Student: The target is a helix-turn-helix domain-containing protein from Eubacteriales: MQNKTEIMAQIVALLSQLIDNGAEPPKAMPPEHSAEPVEMLTIKECSEAVSGLSEHTVRQLVAQKKIPYIRTGQGKRGKILISKSALLDYMKGAA

The starting antibody Fv, numbered sequentially along each chain, is: VH: QVQLKESGPGLVAPSQSLSITCTVSGFSLTDYNVHWVRQPPGKGLEWLGVIESKGDTYYNSALMSRLSINRDNSKSQVFLKLNSLQTDDTAIYYCARLDFDAEEADNYWGQGTLVTVSA VL: DIQMTQSPASLSASVGETVTITCRASENIMDFLAWYQHKQGKSPQLLVYNTDDLAEGVPSRFSGSGSGTQFSLKINSLQPEDFGSYYCQHNIYSPWTFGGGTKLEIK

Predicted starting complex, target first:
Amino acid sequence: MQNKTEIMAQIVALLSQLIDNGAEPPKAMPPEHSAEPVEMLTIKECSEAVSGLSEHTVRQLVAQKKIPYIRTGQGKRGKILISKSALLDYMKGAA
Amino acid sequence: QVQLKESGPGLVAPSQSLSITCTVSGFSLTDYNVHWVRQPPGKGLEWLGVIESKGDTYYNSALMSRLSINRDNSKSQVFLKLNSLQTDDTAIYYCARLDFDAEEADNYWGQGTLVTVSA
Amino acid sequence: DIQMTQSPASLSASVGETVTITCRASENIMDFLAWYQHKQGKSPQLLVYNTDDLAEGVPSRFSGSGSGTQFSLKINSLQPEDFGSYYCQHNIYSPWTFGGGTKLEIK
């Protein structure tokens, strides 16, 4: 059975493909290991999680590839999901 | 039972201000974004602006000096104001709840209200 | 602002034909593109969102495709009720600009 660390590494690898051309995917462990699943936020939830952050700004960050995201959903639905930790790390560096 | 309905003045003179009210029901304005769109006669759809659930507003760049969007959450109303009217501001004006990041796409439109700007 | 260039501006076709309408974005909009049908006297009706997802209740003869800056709406086996105007719209970030529209007339 795959452990949570391997599952997280797969999620992070997909996100890395969206961030940077030619960058290698991160290893299985994020820098700060989480014992729980990575919390993923919708664009609206990102704006709710950070005071002063609008949906417009989150969309700009996604479009400019400043934060990693994935699109989930099979078939006829998908939504943009952003790692909460990646969002917060970006916001610390941008401030 | 999501509904949106525009109410506007019908006829307005040039140089005056246009005010349109979008009254919503079946949802809270603090949970959803509301967009404004217009269509001048014989022309295409034009996006005017949005008020996001948190209250932030964004506008069409060509109109932003004359355009404002406000709301009264307790009355379930969103307001569009367009100043310094010109005859080419004649259009059908729509408010809409649009969200394409949800599990199902939000696509709720009002019926639209015609505003004619004429001397 | 992102400009959306839609073509053709008008199109005539017969019932049963297949037509394709195209939309070009001036910048990469990833898959953040919607298609609407708009008939005179009615509110706009969403057909497709996120490039290729059909909205609720839309017949499967409608399909969207594309990515980045190039997008298409395809209507297979045109029906009499398909006449009207069609618009693309990006929603990557505000302003959510529309294409210029395509007027589809059924012969």

Tutor: All structures and binding outcomes here are computational estimates, and none has been measured.

Student: Should a candidate with glycine in place of heavy Asn33 and aspartate in place of heavy Glu104 bind worse than the starting design?

Tutor: Yes, it is predicted to bind far worse. Asn33 hydrogen-bonds to target Glu55, which glycine's lone hydrogen cannot do, and Glu104 rests against target Arg77. The candidate has no reliable pose, so its contacts are unknown.

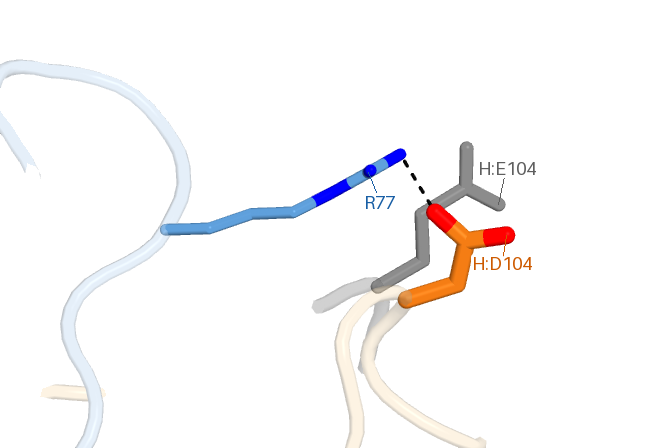
Aspartate in place of heavy Glu104 near target Arg77, with the old side chain gray, the new one orange and the target blue. The close-ups each come from a single predicted structure, whose polar contacts are dashed; only those that persist from model to model count as bonds in the text.

Student: Does affinity rise or fall with tyrosine in place of light Phe32 and valine in place of light Leu54?

Tutor: Predicted affinity falls. Phe32 lies against target Ile80, while Leu54 only grazes target Lys76. Tyrosine adds a hydroxyl at a greasy contact, but without a trustworthy pose the cause stays open.

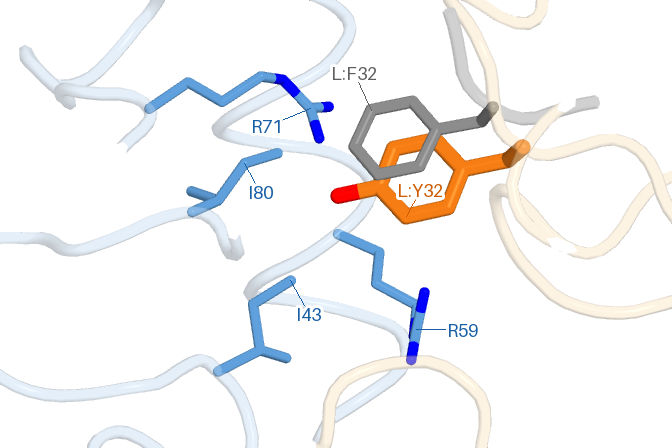
Tyrosine in place of light Phe32, with target Ile43, Arg59, Arg71 and Ile80.

Student: Do aspartate in place of heavy Asn33 and isoleucine in place of light Met30 make a better binder?

Tutor: No, a worse one in the predictions. Heavy position 33 and heavy Glu52 both lose hold of target Glu55, possibly because the added negative charge repels it. Ile30 keeps methionine's contact with target Tyr69 but misses Val62.

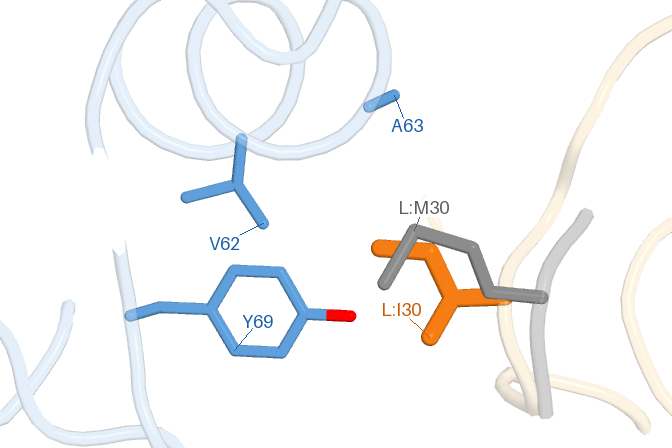
Isoleucine in place of light Met30, with target Val62, Ala63 and Tyr69.

Student: What is the net effect of asparagine in place of heavy Tyr32 and leucine in place of light Ile92?

Tutor: A predicted gain, making this the running best. Heavy position 32 only brushes target Lys44 either way. Leu92 retains the contact with target Ala63 and adds a backbone hydrogen bond to Arg59. Its different branching may seat the loop better, though neither substitution appears alone.

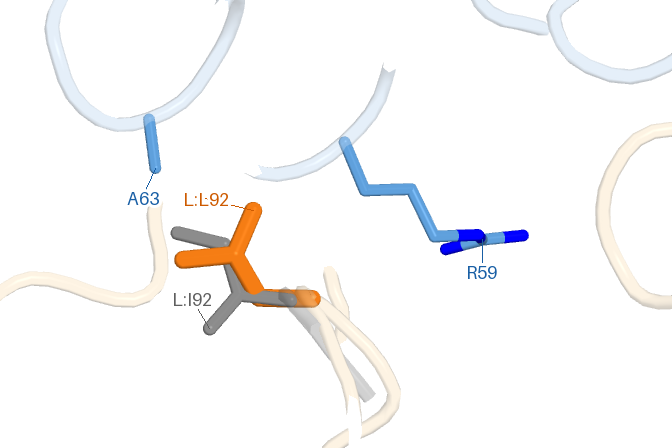
Leucine in place of light Ile92, with target Arg59 and Ala63.

Student: Is binding better with phenylalanine in place of heavy Glu52 and isoleucine in place of light Asp53?

Tutor: No, it is computed to be much worse. Despite the like charge nearby, Glu52 hydrogen-bonds to the backbone of target Glu55 and His56; phenylalanine merely leans on Glu55. Asp53 touches target Lys76 and bonds to Arg77's backbone, whereas isoleucine only rests on Arg77. Losing these polar anchors probably hurts.

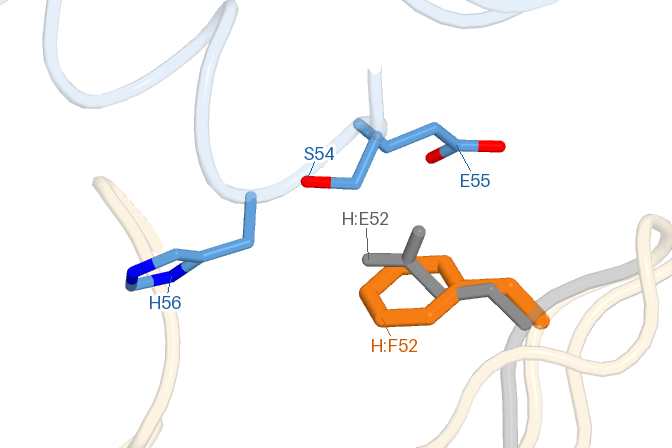
Phenylalanine in place of heavy Glu52, with target Ser54, Glu55 and His56.

Student: What follows from leucine in place of light Phe32 and glutamate in place of light Asp53?

Tutor: Predicted binding is about the same, so the running best stays. Leucine still meets target Ile80. Glutamate keeps the Lys76 contact and the bond to Arg77's backbone, and also lies against Arg77. Both preserve the original chemistry.

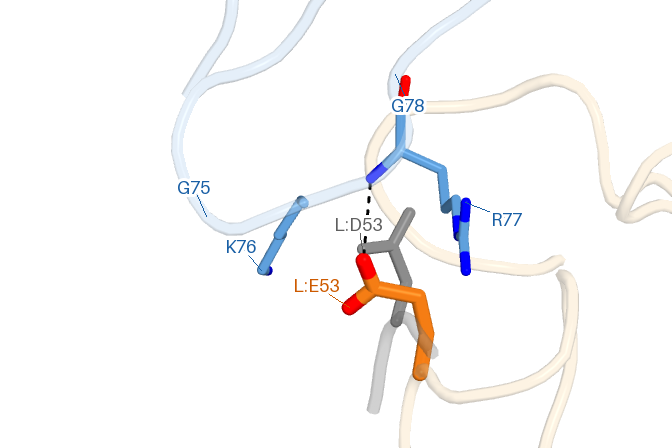
Glutamate in place of light Asp53, with target Gly75, Lys76, Arg77 and Gly78.

Student: Should leucine in place of light Phe32, with phenylalanine in place of light Leu92, bind worse than the running best?

Tutor: Yes, far worse by prediction. Phe92 keeps leucine's contacts with target Arg59 and Ala63, but Leu32 now scarcely reaches Ile80. Since Leu32 is tolerated in the previous pairing, the bulky ring at 92 is the suspect, perhaps disturbing its neighbors.

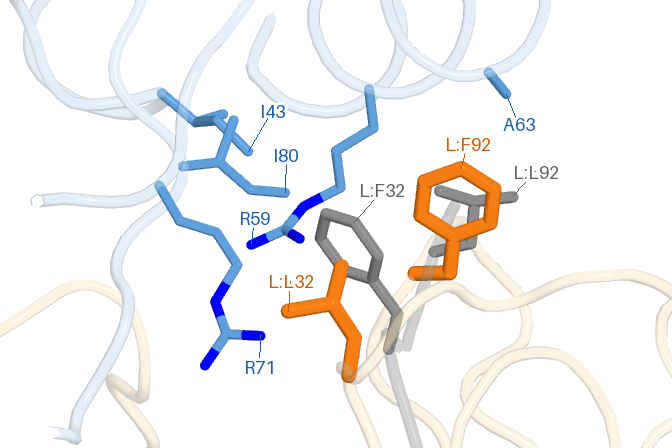
Phenylalanine in place of light Leu92 and leucine in place of light Phe32, with target Ile43, Arg59, Ala63, Arg71 and Ile80.

Student: Is affinity gained or lost with histidine in place of heavy Asn33 and glutamine in place of light Leu92?

Tutor: Much predicted affinity is lost, and no dependable pose emerges. Histidine may not reproduce asparagine's bond to target Glu55, and glutamine brings a polar group to the nonpolar Ala63 contact. Either could be responsible.

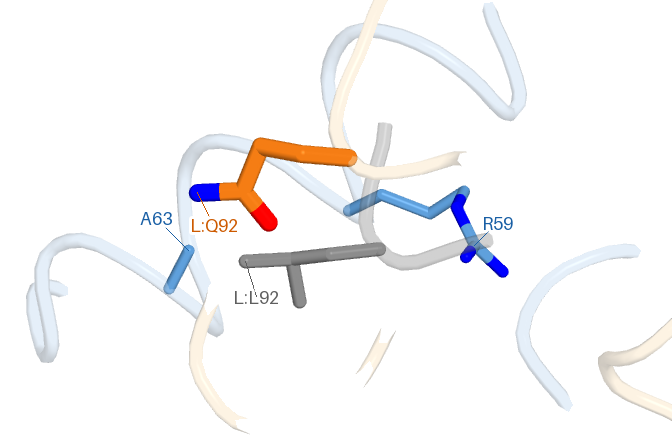
Glutamine in place of light Leu92, with target Arg59 and Ala63.

Student: Do serine in place of heavy Asp31 and tryptophan in place of light Phe32 improve the binder?

Tutor: Yes, in the predictions, and this becomes the running best. Where phenylalanine engages target Ile80, tryptophan spreads across Ile43, Arg59, Val62, Tyr69 and Ile80, and hydrogen-bonds to Tyr69. Heavy position 31 loses its backbone bond to target Lys44, but heavy Asn33 now bonds to that lysine, and heavy Asp101 pairs backbones with Ile80. The larger ring filling a mostly hydrophobic patch is the likeliest explanation, although serine may contribute.

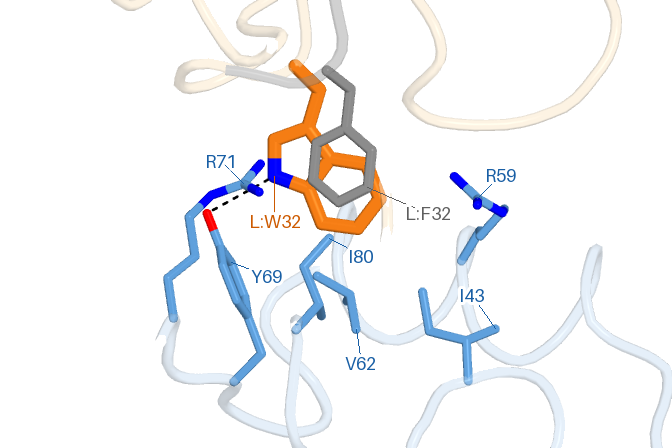
Tryptophan in place of light Phe32, with target Ile43, Arg59, Val62, Tyr69, Arg71 and Ile80.

Student: What is the net result of threonine in place of heavy Ser31 and proline in place of light Trp96?

Tutor: A large predicted loss, with no credible pose. Ser31 only skims target Lys44, as Trp96 does Arg59, so direct contacts explain little. Proline may distort the loop or remove support where the heavy and light chains meet.

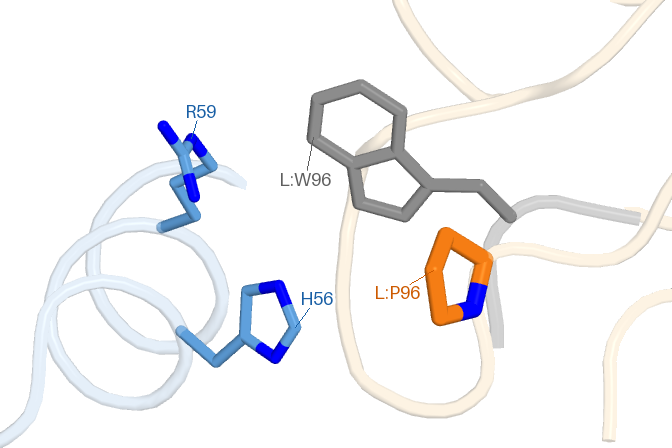
Proline in place of light Trp96, with target His56 and Arg59.

Student: Is binding better after putting tyrosine in place of heavy Asp101 and tryptophan in place of light Tyr93?

Tutor: No, it is expected to be far worse, and the pose is uncertain. Asp101 forms a salt bridge with target Arg59, which neutral tyrosine cannot replace. Tyr93 lies along target His56, Arg59, Gln60 and Ala63, where a larger ring may not fit.

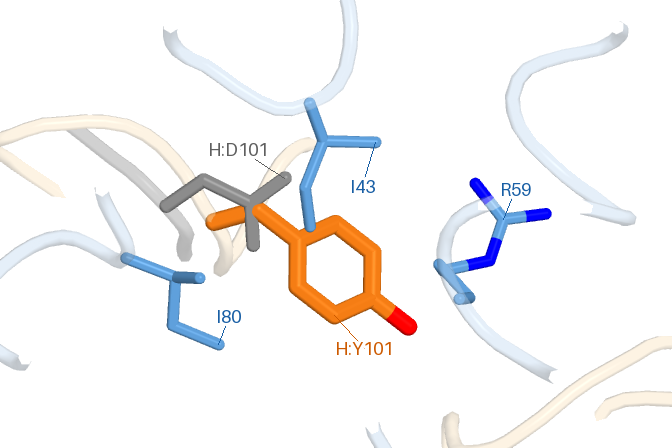
Tyrosine in place of heavy Asp101, with target Ile43, Arg59 and Ile80.

Student: What do aspartate in place of heavy Asn33 and isoleucine in place of light Met30 do in the current running best?

Tutor: Modelled binding becomes much weaker. Light position 30 touches target Tyr69 either way. Asn33 hydrogen-bonds to both target Lys44 and Glu55; aspartate gains a salt bridge to the lysine but faces the glutamate's like charge. A neutral amide, able to donate and accept hydrogen bonds, seems better suited between opposite charges.

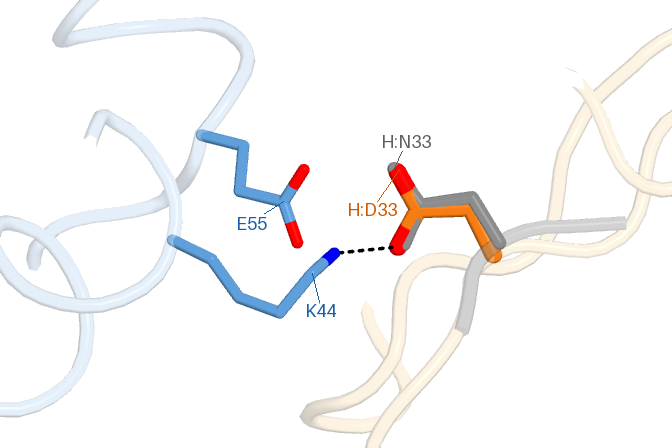
Aspartate in place of heavy Asn33, with target Lys44 and Glu55.

Student: Should tryptophan in place of both heavy Lys54 and light Tyr93 weaken binding?

Tutor: Yes, greatly, according to the predictions, which give no convincing pose. Lys54 bonds to the backbone of target Ser47 and Leu53, a reach tryptophan is unlikely to match. Trp93 again accompanies a loss, but never appears alone.

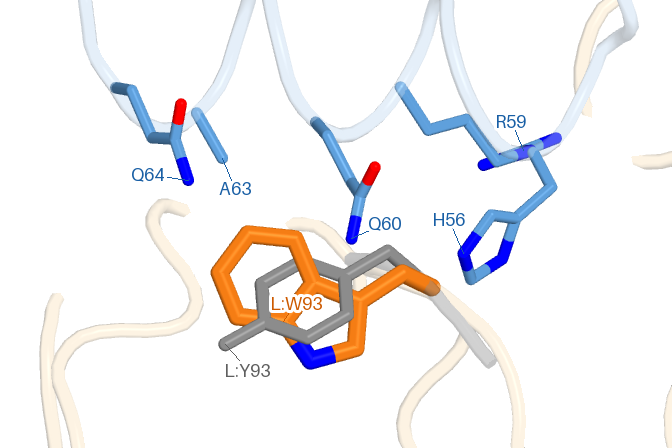
Tryptophan in place of light Tyr93, with target His56, Arg59, Gln60, Ala63 and Gln64.

Student: Does affinity rise or fall with glutamate in place of both heavy Ala102 and light Ala55?

Tutor: Predicted affinity rises, giving a new running best. Ala102 hardly reaches target Gly78 and Lys79, whereas Glu102 forms a salt bridge with Lys79. Light position 55 goes from grazing target Arg77 to no lasting contact. Elsewhere, light Asp31 gains a salt bridge to Arg77, and heavy Glu103 trades its Lys79 contact for a bond to Gln74's backbone. Extra negative charge plausibly suits this basic stretch.

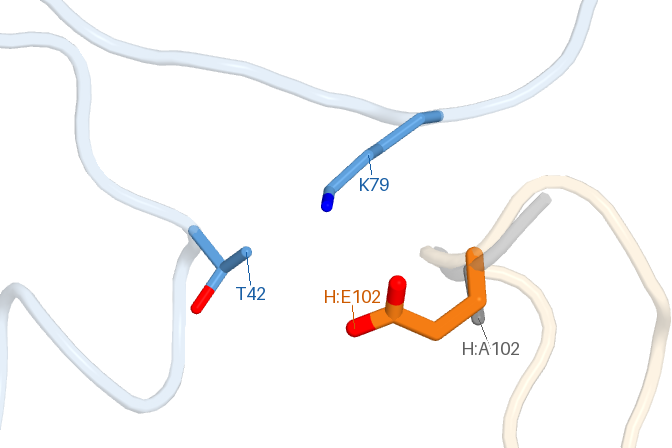
Glutamate in place of heavy Ala102, with target Thr42 and Lys79.

Student: Do alanine in place of light Thr51 and aspartate in place of light Leu54 make a better binder?

Tutor: No, predicted binding is essentially unchanged, and the running best stays. Position 51 loses a faint touch on target Arg77. Position 54, previously just brushing Lys76, gains a backbone bond to Arg77. However, light Asp52 loses its Arg77 salt bridge and heavy Glu103 its Gln74 bond, so the changes may cancel.

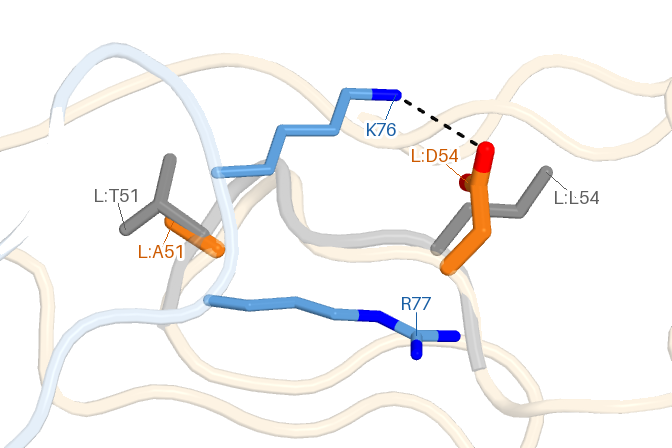
Aspartate in place of light Leu54 and alanine in place of light Thr51, with target Lys76 and Arg77.

Student: Which design is best overall?

Tutor: The one carrying heavy Ser31, Asn32 and Glu102 with light Trp32, Glu55 and Leu92. It has a confidently modelled interface and is predicted to bind far better than the start: VH: QVQLKESGPGLVAPSQSLSITCTVSGFSLTSNNVHWVRQPPGKGLEWLGVIESKGDTYYNSALMSRLSINRDNSKSQVFLKLNSLQTDDTAIYYCARLDFDEEEADNYWGQGTLVTVSA VL: DIQMTQSPASLSASVGETVTITCRASENIMDWLAWYQHKQGKSPQLLVYNTDDLEEGVPSRFSGSGSGTQFSLKINSLQPEDFGSYYCQHNLYSPWTFGGGTKLEIK

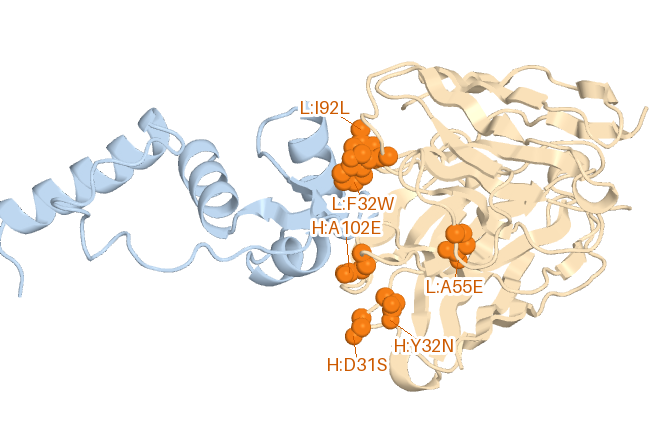
The final complex, with the target pale blue, the binder pale orange and side chains that differ from the start as orange spheres.

Student: What does this target want from a binder?

Tutor: The predictions favor tryptophan at light 32 on the patch around target Ile80 and Tyr69, with leucine at light 92 and tyrosine at light 93 beside Ala63. They favor acidic side chains facing the target's basic residues: heavy 101 at Arg59, heavy 102 at Lys79, and light 31, 52 and 53 around Arg71, Lys76 and Arg77. Heavy Asn33 suits the site between target Lys44 and Glu55, while heavy Glu52 and Lys54 hold the target's backbone.

Bearing in mind that substitutions come in pairs, the predictions argue against negative charge at heavy 33, hydrophobic replacements for the polar anchors, bulkier side chains at light 92 or 93, and proline at light 96.